The target is a PRC-barrel domain containing protein from Methanosarcina sp., and the sequence used here may cover just one domain of it.

Target sequence: MSKEFARNLFNKQVMATDGTEIGTLSNIVVEIKGGSIIDMLVAPNPNFDTSKYRKANNFILIPFDSVSAIKDYIIIDKMKARA

The site combines an exposed strand edge with a largely hydrophobic surface formed by neighbouring strands, helices and loops. The starting design is a 73-residue minibinder.

Starting sequence: EYITLFDFLDELAFEAMNKKGLSEEEEEDLYEKAAKLIWKAVEKNLIKKNKGNKKTFFKEVIKEMKKIIKELQ

Predicted complex (target, then binder):
Amino acid sequence: MSKEFARNLFNKQVMATDGTEIGTLSNIVVEIKGGSIIDMLVAPNPNFDTSKYRKANNFILIPFDSVSAIKDYIIIDKMKARA
Amino acid sequence: EYITLFDFLDELAFEAMNKKGLSEEEEEDLYEKAAKLIWKAVEKNLIKKNKGNKKTFFKEVIKEMKKIIKELQ
């Protein structure tokens, strides 16, 4: 068994407050000294327009400050999430 | 300085393997426990954000991860 299976436990769906399905959480960027969560690395759904978002490789970067709720989905505010 | 969470977990697992060999089962157990702990801490960090304090999340995760690695020894 590999770390890929552990990552699947972390794979929550990301949705906007307006109901738009954005993608799947793949990783978190952390600032080491302060221990703060900075960004989420999100694998966008194929139909999601990523043109207004910061990108890293195949992921979009969504600031953690844009998260409004974590239930069955991670709910973000698009206006806070856009670059 | 920045790091992704899974890169950090890889560093901790590598450190543990160097001090004592982990089996594949022990490594999987470490990552499963770490994923659950991280998810709890993300939820807790959101609660702190809503109450205005999100600063210490990762330090708590690091502390709990070190305990998990120690218990595997």

The binder's short strand pairs with the target backbone at V30. Its first helix meets target K3, F10 and N27, its second runs from target K3 across F10 to F64 and I70, and its third begins beside target V30 and G35.

All structures and outcomes here are computed predictions, and none has been checked by experiment. Each mutant alters the binder and is compared with the reference, the best design so far, which at first is the starting design.

## Mutant 1: F6->Y

Binder F6, in the first helix, rests against target R7, F10 and N27. With tyrosine here, predicted binding is about the same, and the reference stays. Y6 loses the R7 contact but keeps the others, including a backbone hydrogen bond to target N27, so either ring seems adequate.

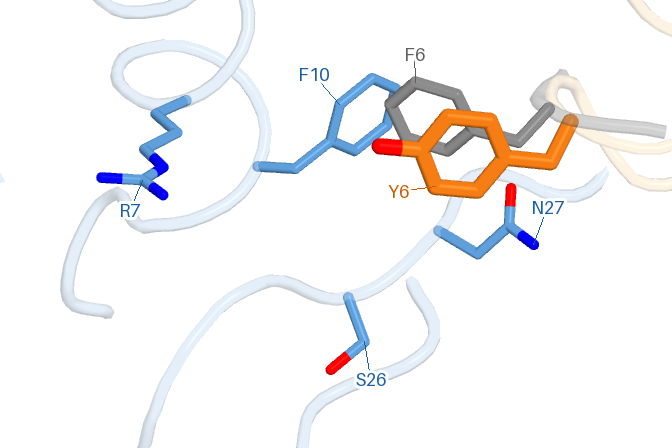
F6->Y near target R7, F10 and N27, with the old side chain gray, the new one orange and target residues blue. Throughout, dashed lines are the polar contacts of just the one model drawn; only those that persist from model to model count as bonds in the text.

## Mutant 2: Y2->F

On the binder's strand, Y2 lies across target V29, E31 and I38. The phenylalanine version is expected to be a comparable binder and is not kept. F2 touches the same residues, which suggests that the hydroxyl contributes little.

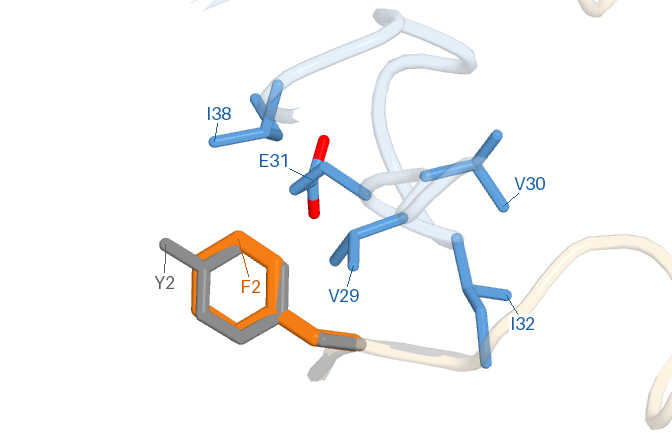
Y2->F beside target V29, E31 and I38.

## Mutant 3: K54->R

K54, in a binder loop, forms a salt bridge with target D65. Arginine makes no real difference to expected binding, so lysine stays. R54 preserves the bridge, as its positive charge allows, and also reaches target F64 without evident benefit.

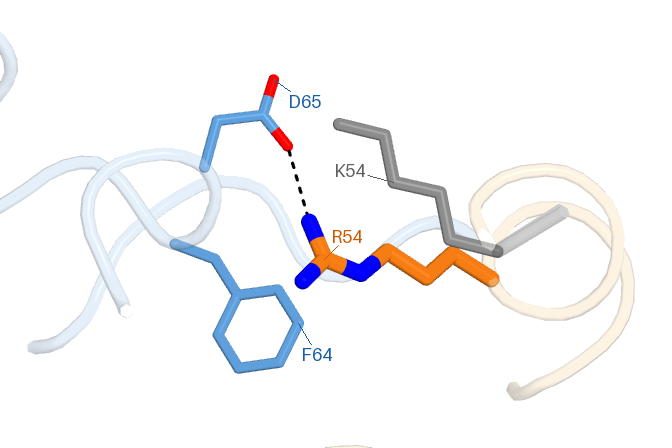
K54->R with target F64 and D65.

## Mutant 4: I3->T/E32->D

Binder I3 pairs with the backbone of target V30 and touches target I32, while binder E32, in the second helix, has no lasting contact. This mutant is expected to bind about as well as the reference, which is retained. T3 keeps both interactions, and binder D32 only grazes target F5. Strand pairing uses main-chain atoms, probably explaining why another beta-branched residue serves.

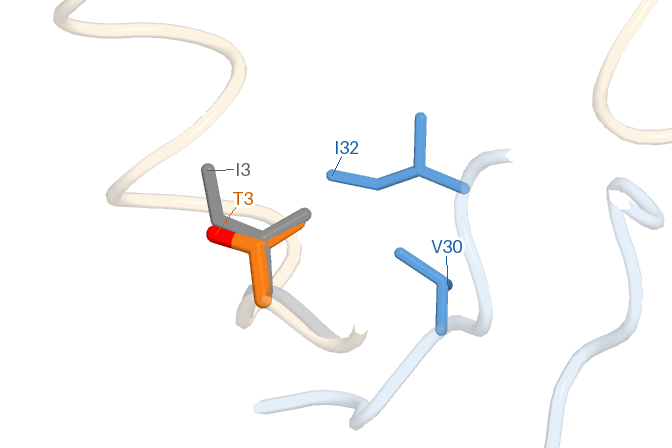
I3->T next to target V30 and I32.

## Mutant 5: E1->S/F6->Y

The binder's terminal E1 touches target I32 and pairs with its backbone, and binder F6 meets target R7, F10 and N27. Predicted binding is essentially unchanged, and neither mutation is adopted. S1 retains only the backbone bond, while Y6 now hydrogen bonds to the backbone of target A6 and R7. Extra hydrogen bonds need not bring a net gain, perhaps because they replace bonds to water.

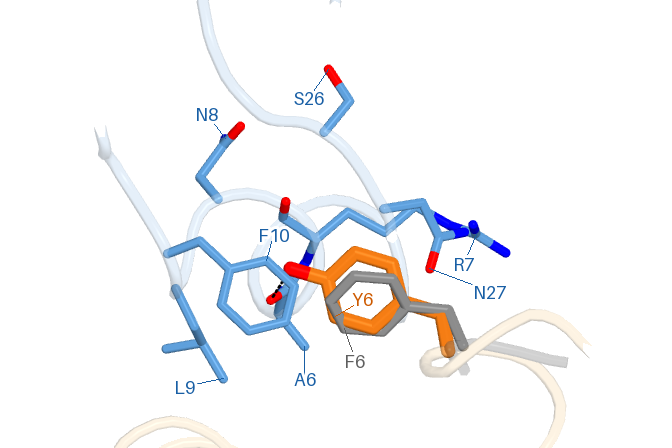
F6->Y among target A6, R7, F10 and N27.

## Mutant 6: K59->A

K59, in the binder's third helix, just brushes target K33 and G34. With alanine, the design is expected to be neither a stronger nor a weaker binder, and the reference stands. A59 makes no persistent contact, suggesting that the lysine's glancing touch matters little.

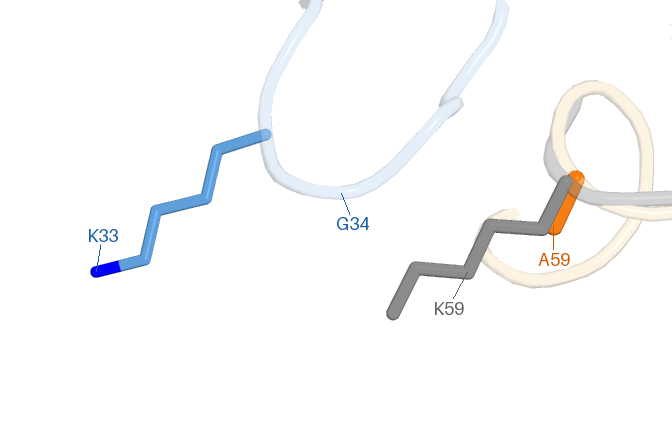
K59->A near target K33 and G34.

## Mutant 7: E28->Q/L46->V

Both positions lie in the binder's second helix, where E28 has no stable target contact and L46 leans on target V67, A69 and I70. The mutant is expected to be a stronger binder and becomes the reference.

V46 sits against target F64, V67 and I70, while Q28 skims target M1. Binder W39 also gains target L25, and binder F57 gains target V30. The shorter valine may let the helix settle better on this hydrophobic surface, but removing the charge at position 28 could also contribute, and neither mutation is tested alone.

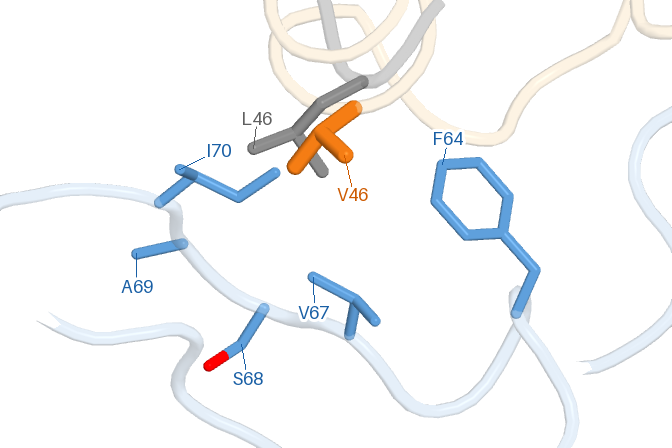
L46->V with target F64, V67, A69 and I70.

## Mutant 8: L5->Y/W39->F

Binder L5, starting the first helix, touches target I28 and V30 and makes backbone hydrogen bonds with N27 and I28. Binder W39, in the second helix, spans target F10, K12, L25 and I70. A far weaker binder is expected from this pair, which is dropped. The mutant cannot be placed reliably on the target, so there are no new contacts to interpret. Tyrosine may crowd the strand edge, or phenylalanine may cover too little of the surface under the tryptophan.

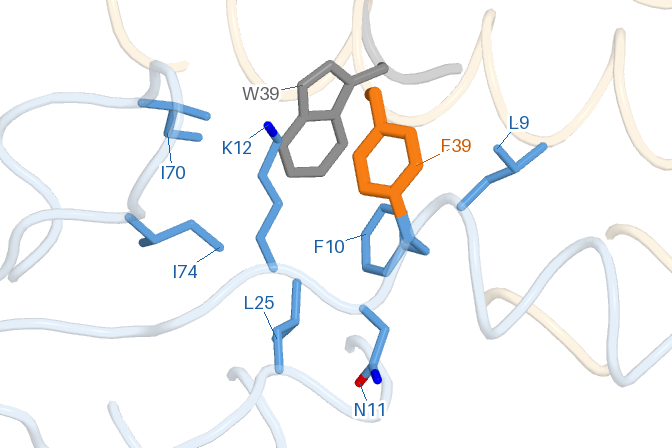
W39->F with target F10, K12, L25 and I70.

## Mutant 9: T56->N

T56, in the loop before the binder's third helix, makes only slight contact with target G35. Asparagine here is expected to give a far stronger binder, and this mutant becomes the reference.

N56 hydrogen bonds to the backbone of target G34. Glycine leaves its backbone accessible, and the asparagine amide reaches farther than the threonine hydroxyl, which plausibly lets it fasten the two loops together. Elsewhere, binder L9 now meets target F10, and binder Q28 hydrogen bonds to the backbone of target S2, so the benefit may extend across the interface.

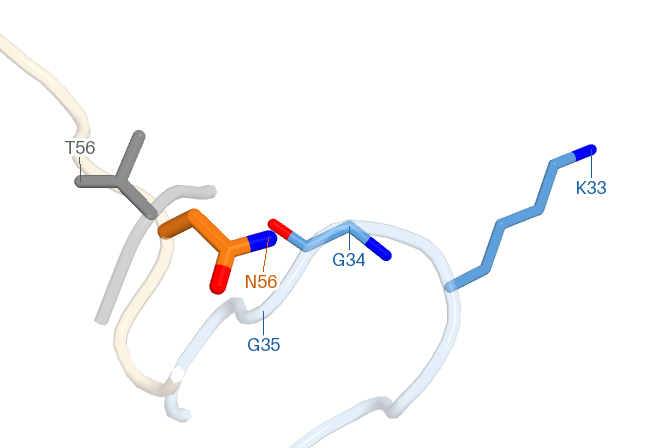
T56->N beside target K33, G34 and G35.

## Mutant 10: L5->V/Y31->Q

Binder L5 touches target I28 at the strand edge, and Y31, in the binder's second helix, lies against target K3. Together, the mutations are expected to make a much weaker binder and are discarded. V5 keeps its backbone bonds and touches target F10 and I28. Q31 hydrogen bonds to target S2, while binder Q28 loses its hold on that residue and binder L9 leaves target F10. Either smaller side chain could be unsettling the fit.

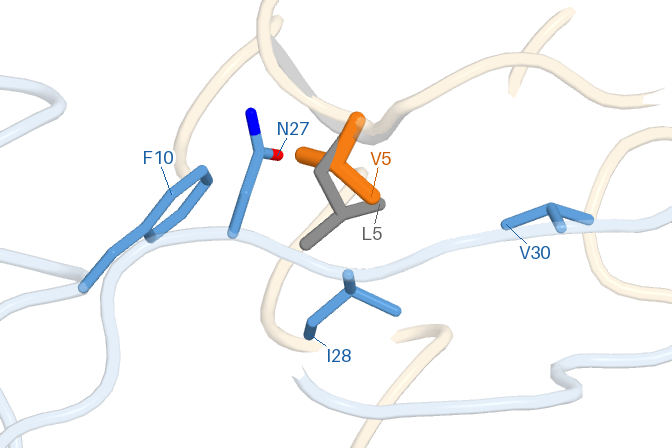
L5->V near target F10, N27, I28 and V30.

## Mutant 11: Y31->R

Here binder Y31, whose ring adjoins target K3, changes alone. The result is expected to be a far weaker binder, so tyrosine remains. R31 contacts target F5 and L9 instead, and the salt bridge from binder D10 to target K3 disappears. Charge repulsion is possible, but neutral glutamine also loses the K3 contact in mutant 10, so the missing ring may be the common cause.

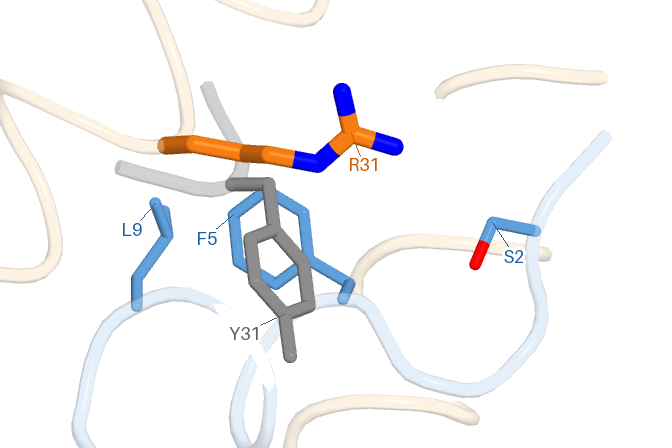
Y31->R, with the old binder laid onto the new pose, near target S2, F5 and L9.

## Mutant 12: A35->T

A35, in the binder's second helix, nestles among target F5, A6 and F10. Predicted binding falls sharply with threonine, and the reference is unchanged. T35 touches target L9 in place of those partners, and binder D10 loses its salt bridge. The space apparently suits a methyl group, and a branched, polar side chain may force the helices out of their close fit.

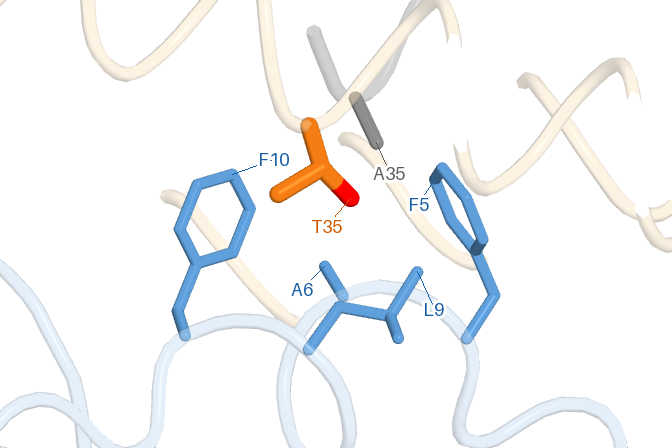
A35->T among target F5, A6, L9 and F10.

## Mutant 13: E1->M/V42->F

Binder E1 contacts target I32, and V42, in the binder's second helix, fits against target I28 and F64. This design is expected to be a much weaker binder and is set aside. M1 keeps the contacts of E1, whereas F42 trades its partners for target F10, which binder L9 no longer reaches. Excess bulk at position 42 is the likelier explanation, although the pair does not isolate it.

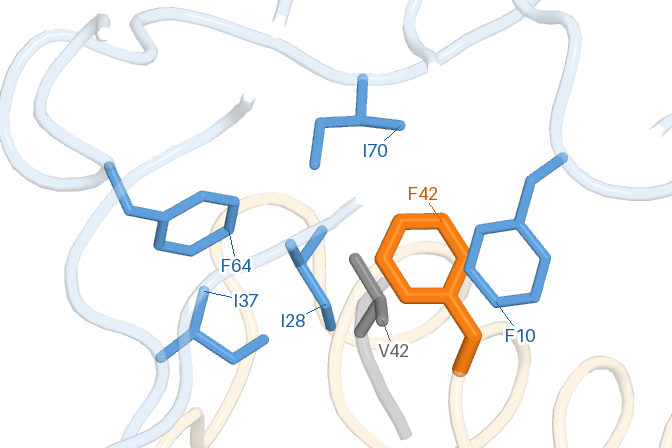
V42->F with target F10, I28 and F64.

## Mutant 14: K49->R

Late in the binder's second helix, K49 lies along target F64, D65 and V67 and hydrogen bonds to the backbone of D65 and V67. An equally strong binder, or nearly so, is expected with arginine, and lysine is retained. R49 bonds to the backbone of target F64 and V67, suggesting that either long hydrogen bond donor can do the job.

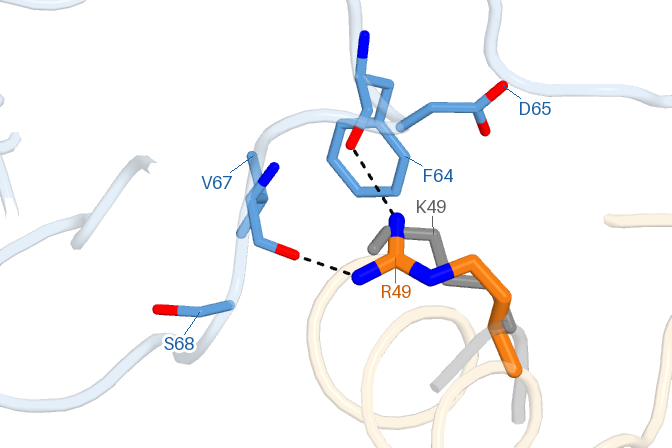
K49->R beside target F64, D65, V67 and S68.

## Mutant 15: W39->V/V42->Y

Binder W39 covers target L9, F10, K12, L25 and I70, and binder V42, a helical turn away, meets target I28 and F64. The prediction is for a far weaker binder, and neither mutation is kept. The binder shifts on the target, leaving V39 scarcely in reach of target L9 and Y42 against target I70. Moving the large ring along the helix probably spoils the match of shapes, though each mutation's share is unknown.

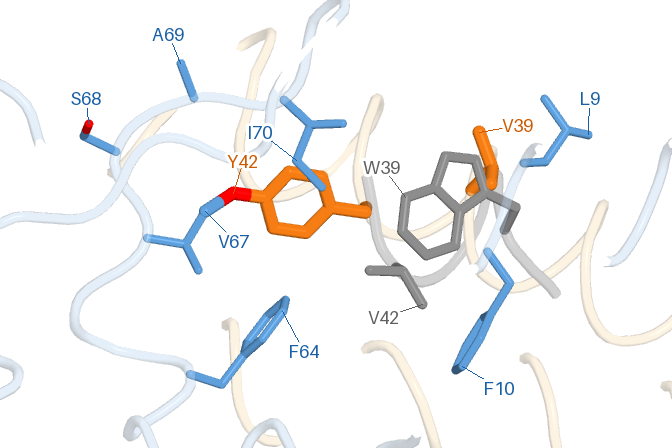
W39->V/V42->Y with target L9, F10, F64 and I70.

## Mutant 16: N45->V/F58->Y

N45, in the binder's second helix, touches target I37 and F64, while F58, in its third, rests on target V30, I32 and G35. The combination is expected to be a much weaker binder and is not carried forward. V45 keeps the same partners, but Y58 retains only target I32. Its hydroxyl may be poorly accommodated on this nonpolar patch, or valine, a poor helix former, may contribute to the loss.

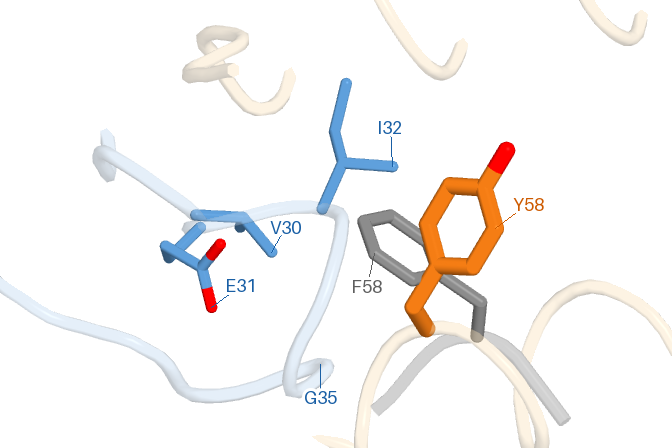
F58->Y near target V30, I32 and G35.

## Mutant 17: D10->E

D10, in the binder's first helix, forms a salt bridge with target K3. The glutamate mutant is expected to be a weaker binder, so aspartate stays. E10 pairs with target R7 instead, binder L9 loses target F10, and binder Q28 loses its bond to target S2. With the charge unchanged, the extra length seems to favor a different partner and a poorer overall fit.

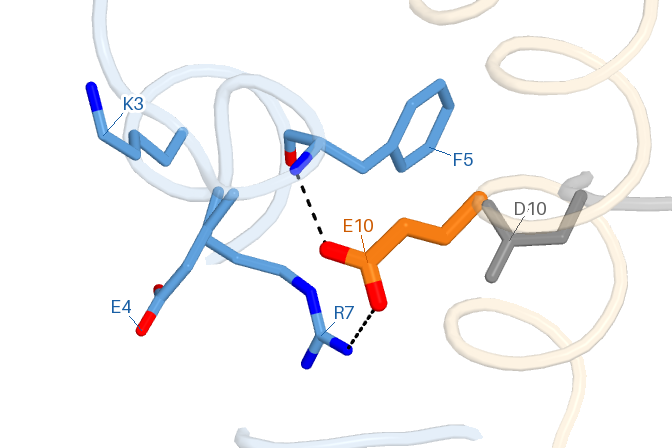
D10->E with target K3 and R7.

## The resulting design

The best design is mutant 9, which carries E28->Q/L46->V/T56->N and is expected to be a far stronger binder than the starting design. Its interface is predicted with confidence.

Final sequence: EYITLFDFLDELAFEAMNKKGLSEEEEQDLYEKAAKLIWKAVEKNVIKKNKGNKKNFFKEVIKEMKKIIKELQ

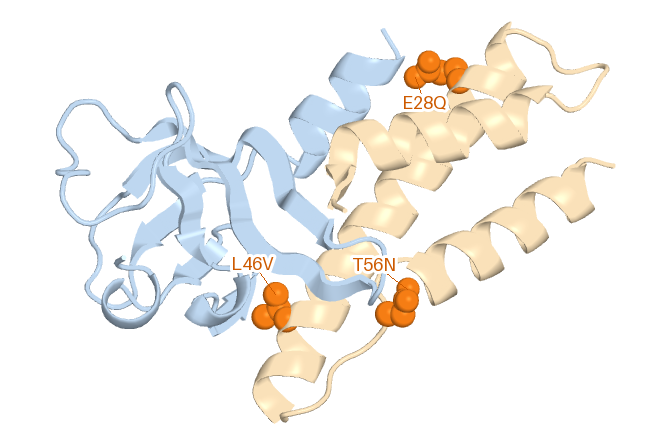
The whole final complex, with the target pale blue, the binder pale orange and side chains that differ from the start as orange spheres.

## What the target wants from a binder

The predictions favor a binder that pairs with the strand edge around target V30 and lays a closely fitted helix over target F10, F64 and I70. Along that helix, they favor an aromatic Y31 and a tiny A35, each supported by a single mutation. A broad W39 and compact V42 and V46, flanked by the binder's nonpolar L5 and F58, also appear preferred, although that evidence comes from paired mutations.

Around this core, polar side chains do best with a suitable reach. Binder N56, bonding to the backbone of target G34, gives the clearest predicted gain, and the short binder D10 is preferred opposite target K3. Binder Q28 bonds to the backbone of target S2, though its own contribution is untested, and either lysine or arginine serves at binder position 49.

The substitutions tried at binder positions 2, 3, 6, 32, 54 and 59, like serine at position 1, leave predicted binding about the same. The predictions argue against enlarging binder A35, replacing the ring of Y31 or lengthening D10, and, less directly, against putting a large ring at position 42 or shrinking W39.